The target is a type II toxin-antitoxin system RelE/ParE family toxin from a Marinimicrobia bacterium, possibly one domain of it: MSRKKGDREKQIEDSKMRWLTRYTDWAVKRLRFDEFDEASANEFLLKVKAEILKRFPGREKEYFLIYHRRFARILLKRGIIIELYDSNAIN

The starting binder is a nanobody (VHH): QVQLQESGGGLVAAGGSLRLSCAASGNIDRIYMVGWYRQAPGKERELVASINDDGDTDYADSVKGRFTISRDNAKNTVYLAMASLKPEDTAVYYCAALHYAAGLGGYYTEKDYNYWGQGTQVTVSS

The site is mostly helical. Target residues Met17, Leu20, Phe56, Ile66 and Tyr67 offer nonpolar surface, while Arg32, Arg59, Arg69, Arg70 and Arg73 supply positive charge and Glu13, Asp25 and Glu62 negative charge. The nanobody's CDR1 and CDR2 engage mainly through salt bridges, and CDR3 covers most of the nonpolar surface. Residues are numbered sequentially along each chain, without an antibody numbering scheme.

All structures and outcomes here are computed rather than measured, with each effect inferred by comparing predicted interfaces. Mutations always refer to the binder and are made on the running best, initially the starting design.

## Variant 1: Y100R, L104M, G105N

Three CDR3 positions change. Tyr100 lies against target Ile66, Tyr67 and Arg70, hydrogen-bonding to Tyr67 and Arg73. Leu104 contacts target Leu20, Phe56, Glu62 and Tyr67, while Gly105 only grazes the surface.

Predicted affinity rises, and this becomes the running best. Arg100 keeps the packing and hydrogen-bonds to the target's Ile66 backbone, despite nearby positive charges. Met104 additionally reaches target Tyr63, and Asn105 adds a backbone hydrogen bond to Arg59, though binder Asp29 loses one to Arg70. Long, flexible side chains may fit better here, but the three contributions cannot be separated.

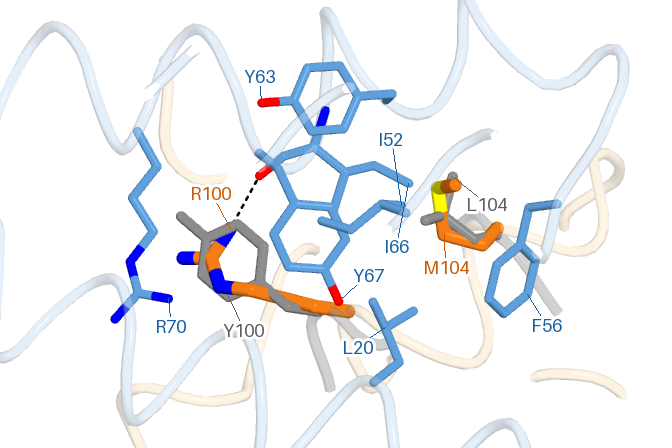
L104M and Y100R near target Leu20, Phe56, Tyr63, Ile66, Tyr67 and Arg70, with old side chains gray, new ones orange and target residues blue. Dashes in these pictures mark polar contacts in a single prediction; the text goes by what most predictions agree on, which may be fewer bonds.

## Variant 2: D53S, A102R

Asp53 in CDR2 forms a salt bridge with target Arg73, and Ala102 in CDR3 brushes Met17.

The variant is a far poorer predicted binder, with no reliable pose. Serine cannot replace the charge pair, and arginine adds considerable bulk, so either could be responsible.

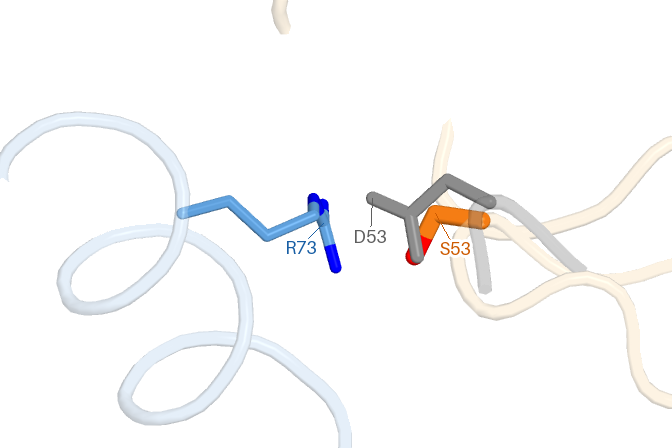
D53S beside target Arg73, laid onto the earlier design's pose.

## Variant 3: D53I

Asp53, the partner of target Arg73, now changes alone.

Predicted affinity falls sharply, and the binder cannot be placed with confidence. Isoleucine offers the arginine neither charge nor hydrogen bonds, suggesting that this salt bridge is an anchor.

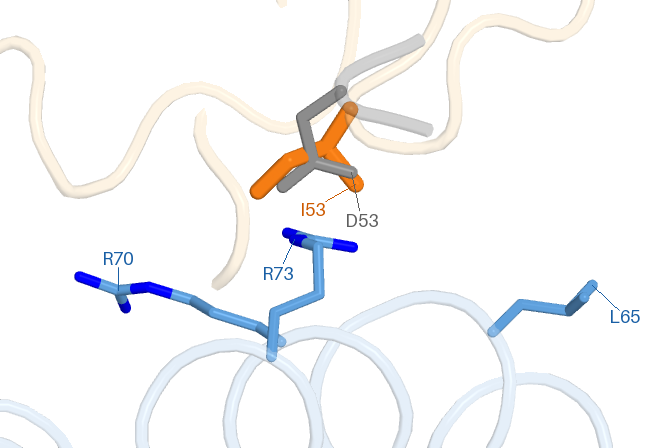
D53I among target Leu65, Arg70 and Arg73, laid onto the earlier design's pose.

## Variant 4: D53E, D54S, R100K

In CDR2, Asp53 pairs with target Arg73 and Asp54 with both Arg69 and Arg73. Arg100 hydrogen-bonds to the target's Ile66 backbone.

A large drop in predicted affinity follows, leaving the pose uncertain. Glutamate and lysine preserve charge but alter geometry, while serine removes an acid serving two arginines. Any of these could matter.

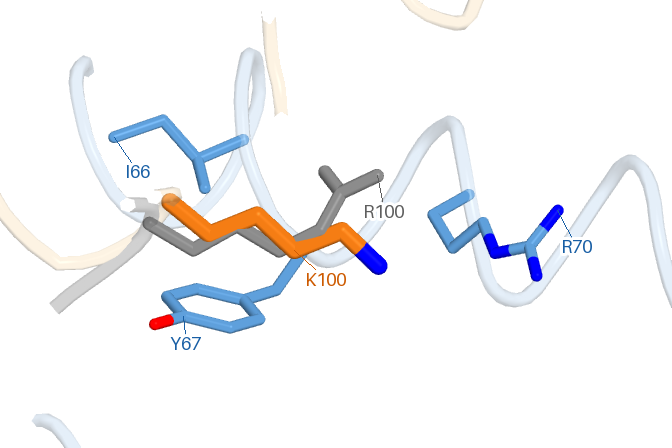
R100K near target Ile66, Tyr67 and Arg70.

## Variant 5: R30S, R100W, M104F

Arg30 in CDR1 rests on target Thr21 and pairs with Asp25. Arg100 and Met104 cover the patch around target Tyr67.

This is a much poorer predicted binder, without a dependable pose. A salt bridge is removed just as two rigid rings replace flexible chains, so lost attraction and crowding are both plausible.

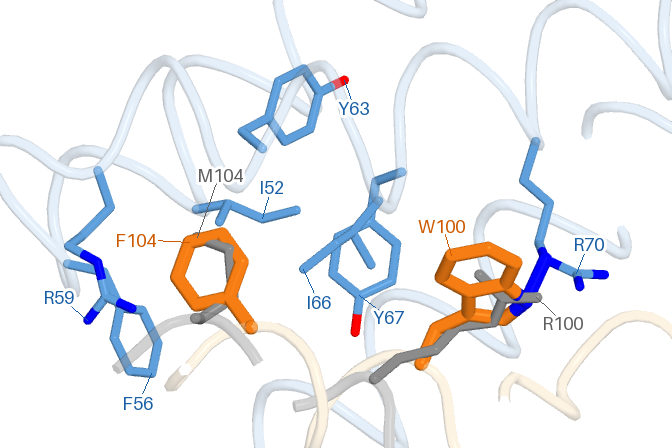
M104F and R100W near target Phe56, Tyr63, Ile66, Tyr67 and Arg70.

## Variant 6: D29N, N52F, R100H

Asp29 in CDR1 bridges target Arg32 and Arg70, Asn52 in CDR2 grazes Arg69, and Arg100 lies along Ile66, Tyr67 and Arg70.

Predicted affinity falls steeply, and no trustworthy pose emerges. Asparagine keeps aspartate's shape without its charge, histidine lacks arginine's reach, and phenylalanine may disturb CDR2. Their effects remain entangled.

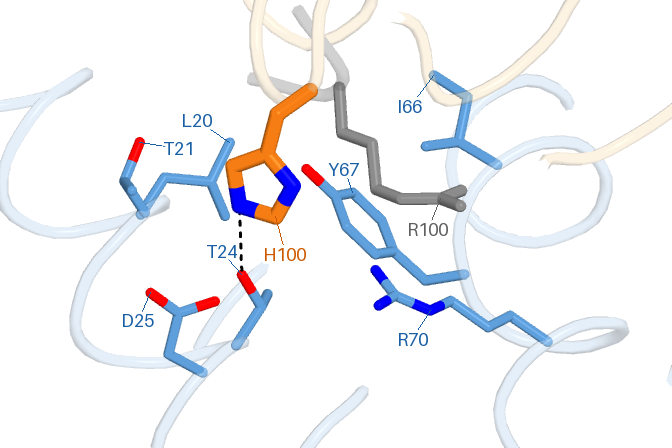
R100H near target Thr21, Ile66, Tyr67 and Arg70.

## Variant 7: Y107R

Tyr107 in CDR3 has no consistent contact with the target.

The variant is a better predicted binder and takes over as the running best. Arg107 forms a salt bridge with target Glu13, and binder Met104 now also touches Ile66. The gain probably comes from giving an idle position a charge that complements a nearby acid.

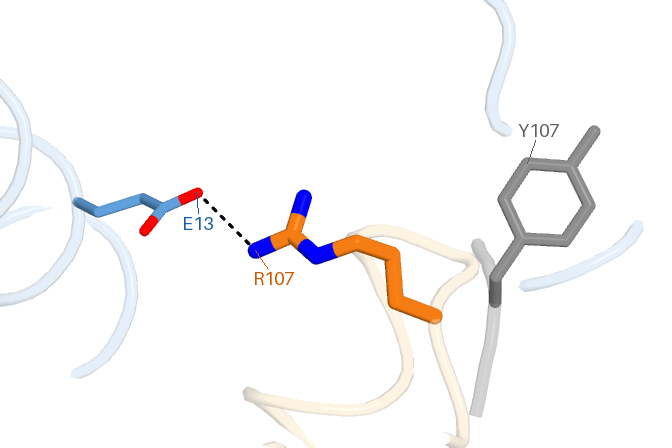
Y107R beside target Glu13.

## Variant 8: A101I

Ala101 in CDR3 sits against target Met17 and Leu20 and makes a backbone hydrogen bond to Tyr67.

Predicted affinity drops heavily. Ile101 adds contact with target Thr21 but loses the hydrogen bond. Binder His99 leaves Thr21, and Met104 loses both its Ile66 contact and its bond to Arg59. The branched side chain seems too large for this spot, displacing the surrounding loop.

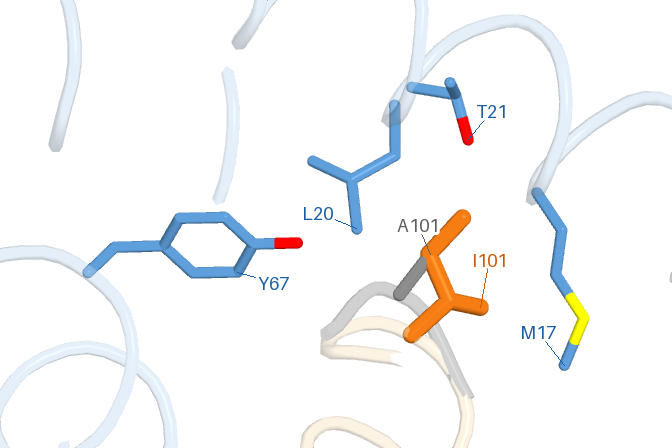
A101I among target Met17, Leu20, Thr21 and Tyr67.

## Variant 9: R30E, Y32N, Y108F

In CDR1, Arg30 pairs with target Asp25 and Tyr32 leans on Ile66. Tyr108 in CDR3 by now only skims Glu62 and Ile66.

The result is a far poorer predicted binder whose placement is unresolved. Glutamate would face another acid and asparagine would cover less of Ile66, two likely costs that are not tested separately.

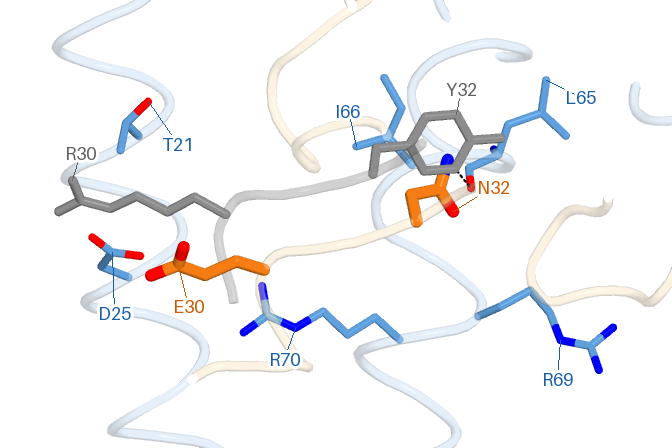
R30E and Y32N near target Thr21, Asp25, Ile66 and Arg70.

## Variant 10: D29N, R100D, G106L

Asp29 pairs with target Arg32 and Arg70, Arg100 packs beside Arg70, and Gly106 in CDR3 lightly touches Arg59 and Glu62.

Predicted affinity falls a long way, with no credible pose. Aspartate at 100 might seem suited to the neighbouring arginines, but it gives up a long packing side chain. The lost charge at 29 or the bulk at 106 could equally explain the result.

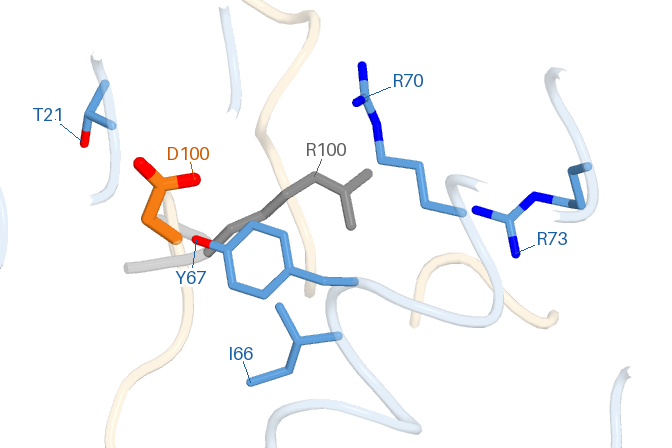
R100D near target Ile66, Tyr67, Arg70 and Arg73, laid onto the earlier design's pose.

## Variant 11: R30Q, D54S, M104Y

Arg30 pairs with target Asp25, and Asp54 with Arg69 and Arg73. Met104 nestles among Leu20, Phe56, Tyr63, Ile66 and Tyr67.

The variant is a much poorer predicted binder, and its pose is undetermined. Two charged anchors disappear together, so the outcome says little about tyrosine at 104 alone.

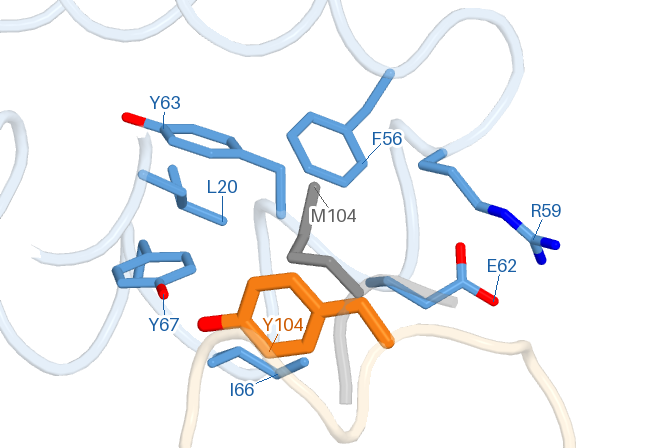
M104Y among target Leu20, Phe56, Tyr63, Ile66 and Tyr67, laid onto the earlier design's pose.

## Variant 12: Y32I, D53K, D54F

Tyr32 contacts target Ile66, while Asp53 and Asp54 together hold Arg69 and Arg73.

Predicted affinity plunges, and no convincing arrangement is found. Removing both acids and pointing a lysine toward the arginines probably turns attraction into repulsion, though Y32I may contribute.

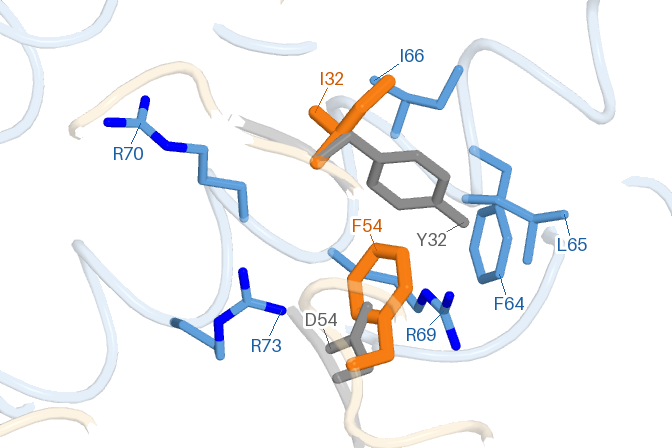
D54F and Y32I near target Ile66, Arg69 and Arg73, laid onto the earlier design's pose.

## Variant 13: D29E, N105R

Asp29 bridges target Arg32 and Arg70, and Asn105 makes a backbone hydrogen bond to Arg59.

Predicted affinity rises, making this the running best. Glu29 retains both salt bridges, while Arg105 keeps the backbone bond and pairs with target Glu13. That new charge pair is a plausible cause, although glutamate's extra reach may also help.

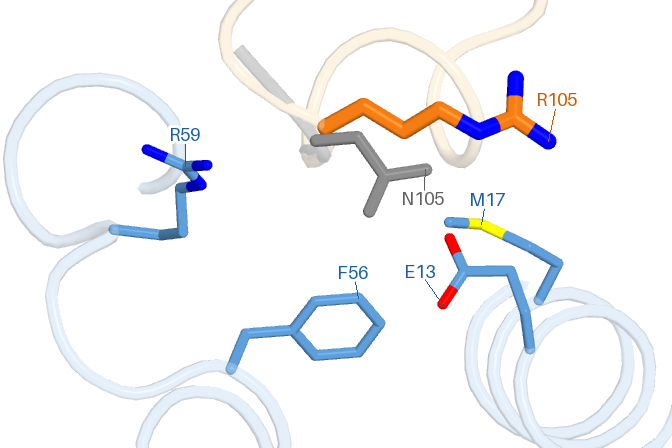
N105R near target Glu13, Met17, Phe56 and Arg59.

## Variant 14: R100Y

This mutation restores the starting tyrosine. Arg100 hydrogen-bonds to the target's Ile66 backbone and sits close to the like charges of Arg70 and Arg73.

The reversion is a far poorer predicted binder. Tyr100 packs against the same residues and hydrogen-bonds to target Arg73, but the Ile66 bond is gone. Binder Glu29 also loses Arg70, His99 loses Thr21, and Ala101 loses Met17. Arginine apparently seats the loops well enough to outweigh any repulsion.

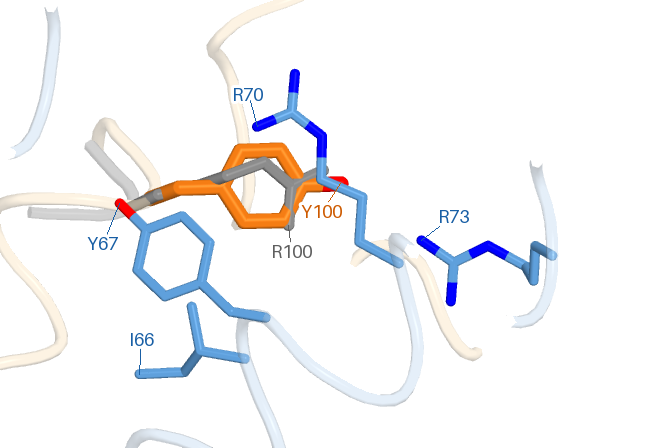
R100Y among target Ile66, Tyr67, Arg70 and Arg73.

## Variant 15: N52R, R105S, G106L

Asn52 grazes target Arg69, Arg105 pairs with Glu13, and Gly106 makes only marginal contact.

Predicted affinity falls. Ser105 and the Leu106 backbone hydrogen-bond to target Glu13 in place of the salt bridge. Arg52 brings positive charge near target Arg69, while binder Asp54 loses its bridge to Arg73 and Asp56 its bridge to Arg69. Weaker charge pairing in both loops is the likely cost.

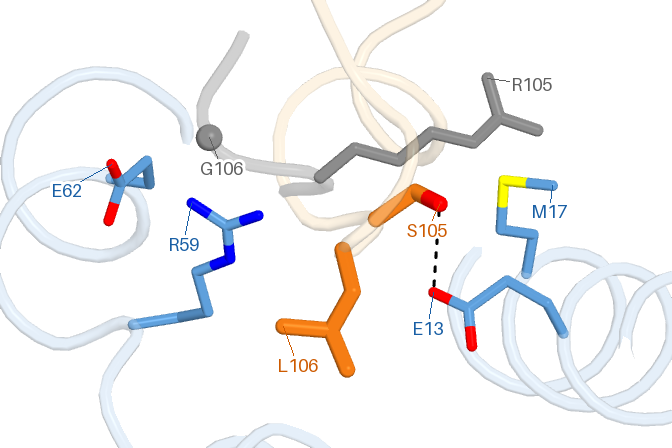
R105S and G106L near target Glu13, Met17, Arg59 and Glu62.

## Variant 16: R30H, M104N

Arg30 forms the salt bridge to target Asp25, and Met104 fills the nonpolar patch around Phe56 and Tyr67.

This is a much poorer predicted binder, lacking a well-defined pose. Histidine is mostly neutral, and asparagine is short and polar for such a patch, so both mutations are suspect.

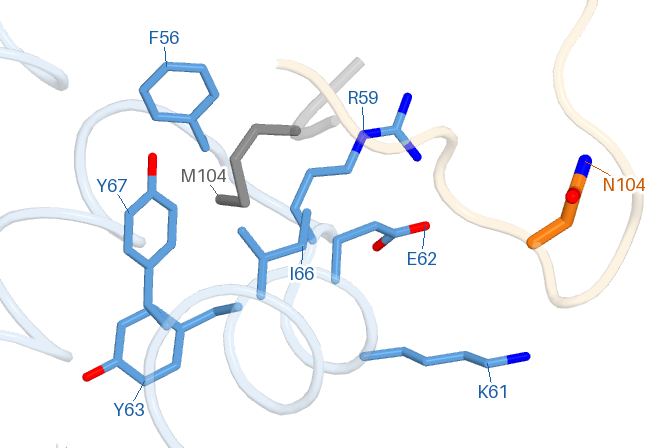
M104N near target Phe56, Tyr63, Ile66 and Tyr67, laid onto the earlier design's pose.

## Variant 17: N52Y

Asn52, with its glancing contact to target Arg69, changes alone.

Predicted affinity falls sharply. Tyr52 finds no stable partner, and the bridges from binder Asp54 to Arg73 and Asp56 to Arg69 vanish, as they did alongside Arg52. Since a neutral ring also has this effect, a large residue here probably distorts CDR2 regardless of charge.

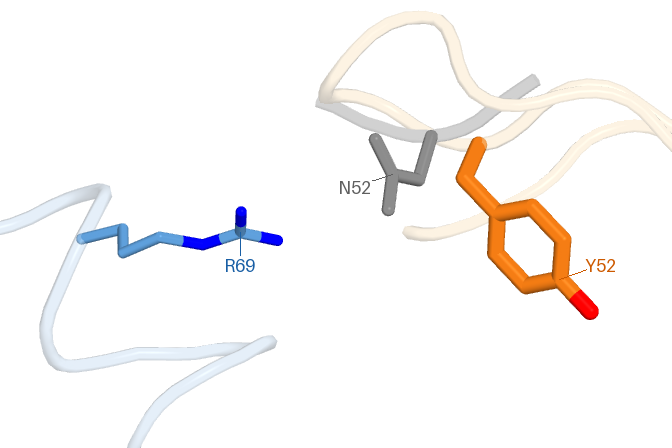
N52Y beside target Arg69.

## Variant 18: E29D, M104L

Both positions return to their starting residues. Glu29 bridges target Arg32 and Arg70, and Met104 spans the patch from Leu20 to Ile66.

The variant is a far poorer predicted binder. Asp29 keeps both bridges, but Leu104 misses target Ile66. Binder Asp56 loses its bridge to Arg69, while His99 gains a hydrogen bond to Thr21. The longer side chains may fit better, but these modest contact changes do not fully explain so large a drop.

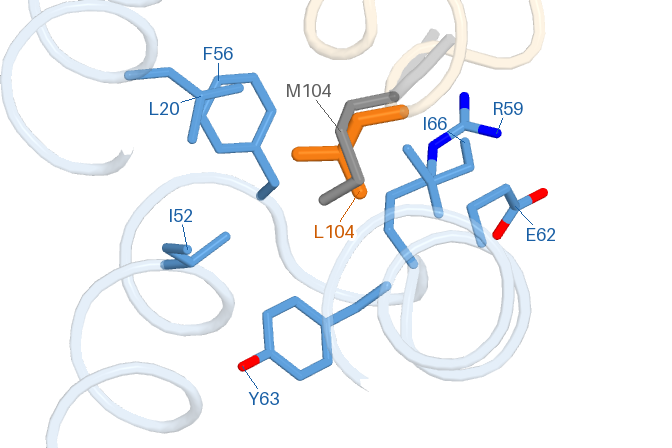
M104L among target Leu20, Phe56, Tyr63 and Ile66.

## The resulting design

The best design overall is variant 13, which carries D29E, Y100R, L104M, G105R and Y107R relative to the start: QVQLQESGGGLVAAGGSLRLSCAASGNIERIYMVGWYRQAPGKERELVASINDDGDTDYADSVKGRFTISRDNAKNTVYLAMASLKPEDTAVYYCAALHRAAGMRGRYTEKDYNYWGQGTQVTVSS

It is a far better predicted binder than the starting nanobody, and its interface is modelled with confidence.

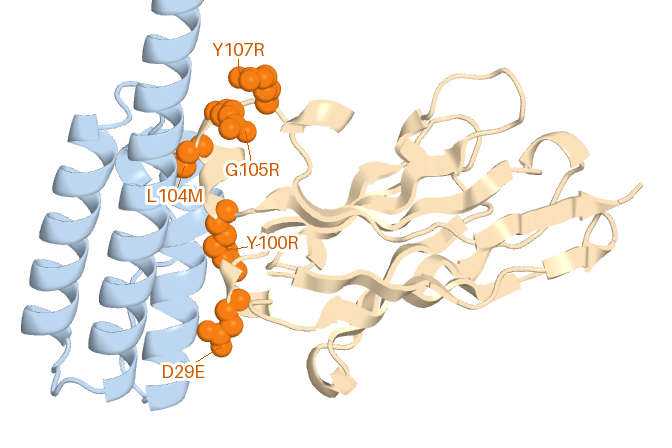
The whole final complex, with the target pale blue, the binder pale orange and side chains that differ from the start as orange spheres.

## What this target wants from a binder

The predictions favor acids facing the target's arginines: binder Glu29 for Arg32 and Arg70, and Asp53, Asp54 and Asp56 for Arg69 and Arg73. They also favor positive charge facing its acids, with binder Arg30 at Asp25 and Arg105 at Glu13. Arginine at 107 helps too, although its salt bridge is not among the final design's contacts.

On the nonpolar surface, the favored binder residues are Arg100 along the Ile66 helix, a small Ala101 against Met17 and Leu20, and a flexible Met104 near Phe56, Tyr63 and Tyr67. Binder Tyr32 and His99 complete the packing.

Single mutations argue most clearly against a hydrophobic replacement for Asp53, bulk at 52 or 101, and tyrosine at 100. Combined mutations also caution, less directly, against neutralizing 29, 30 or 54 and against placing shorter or aromatic residues at 104.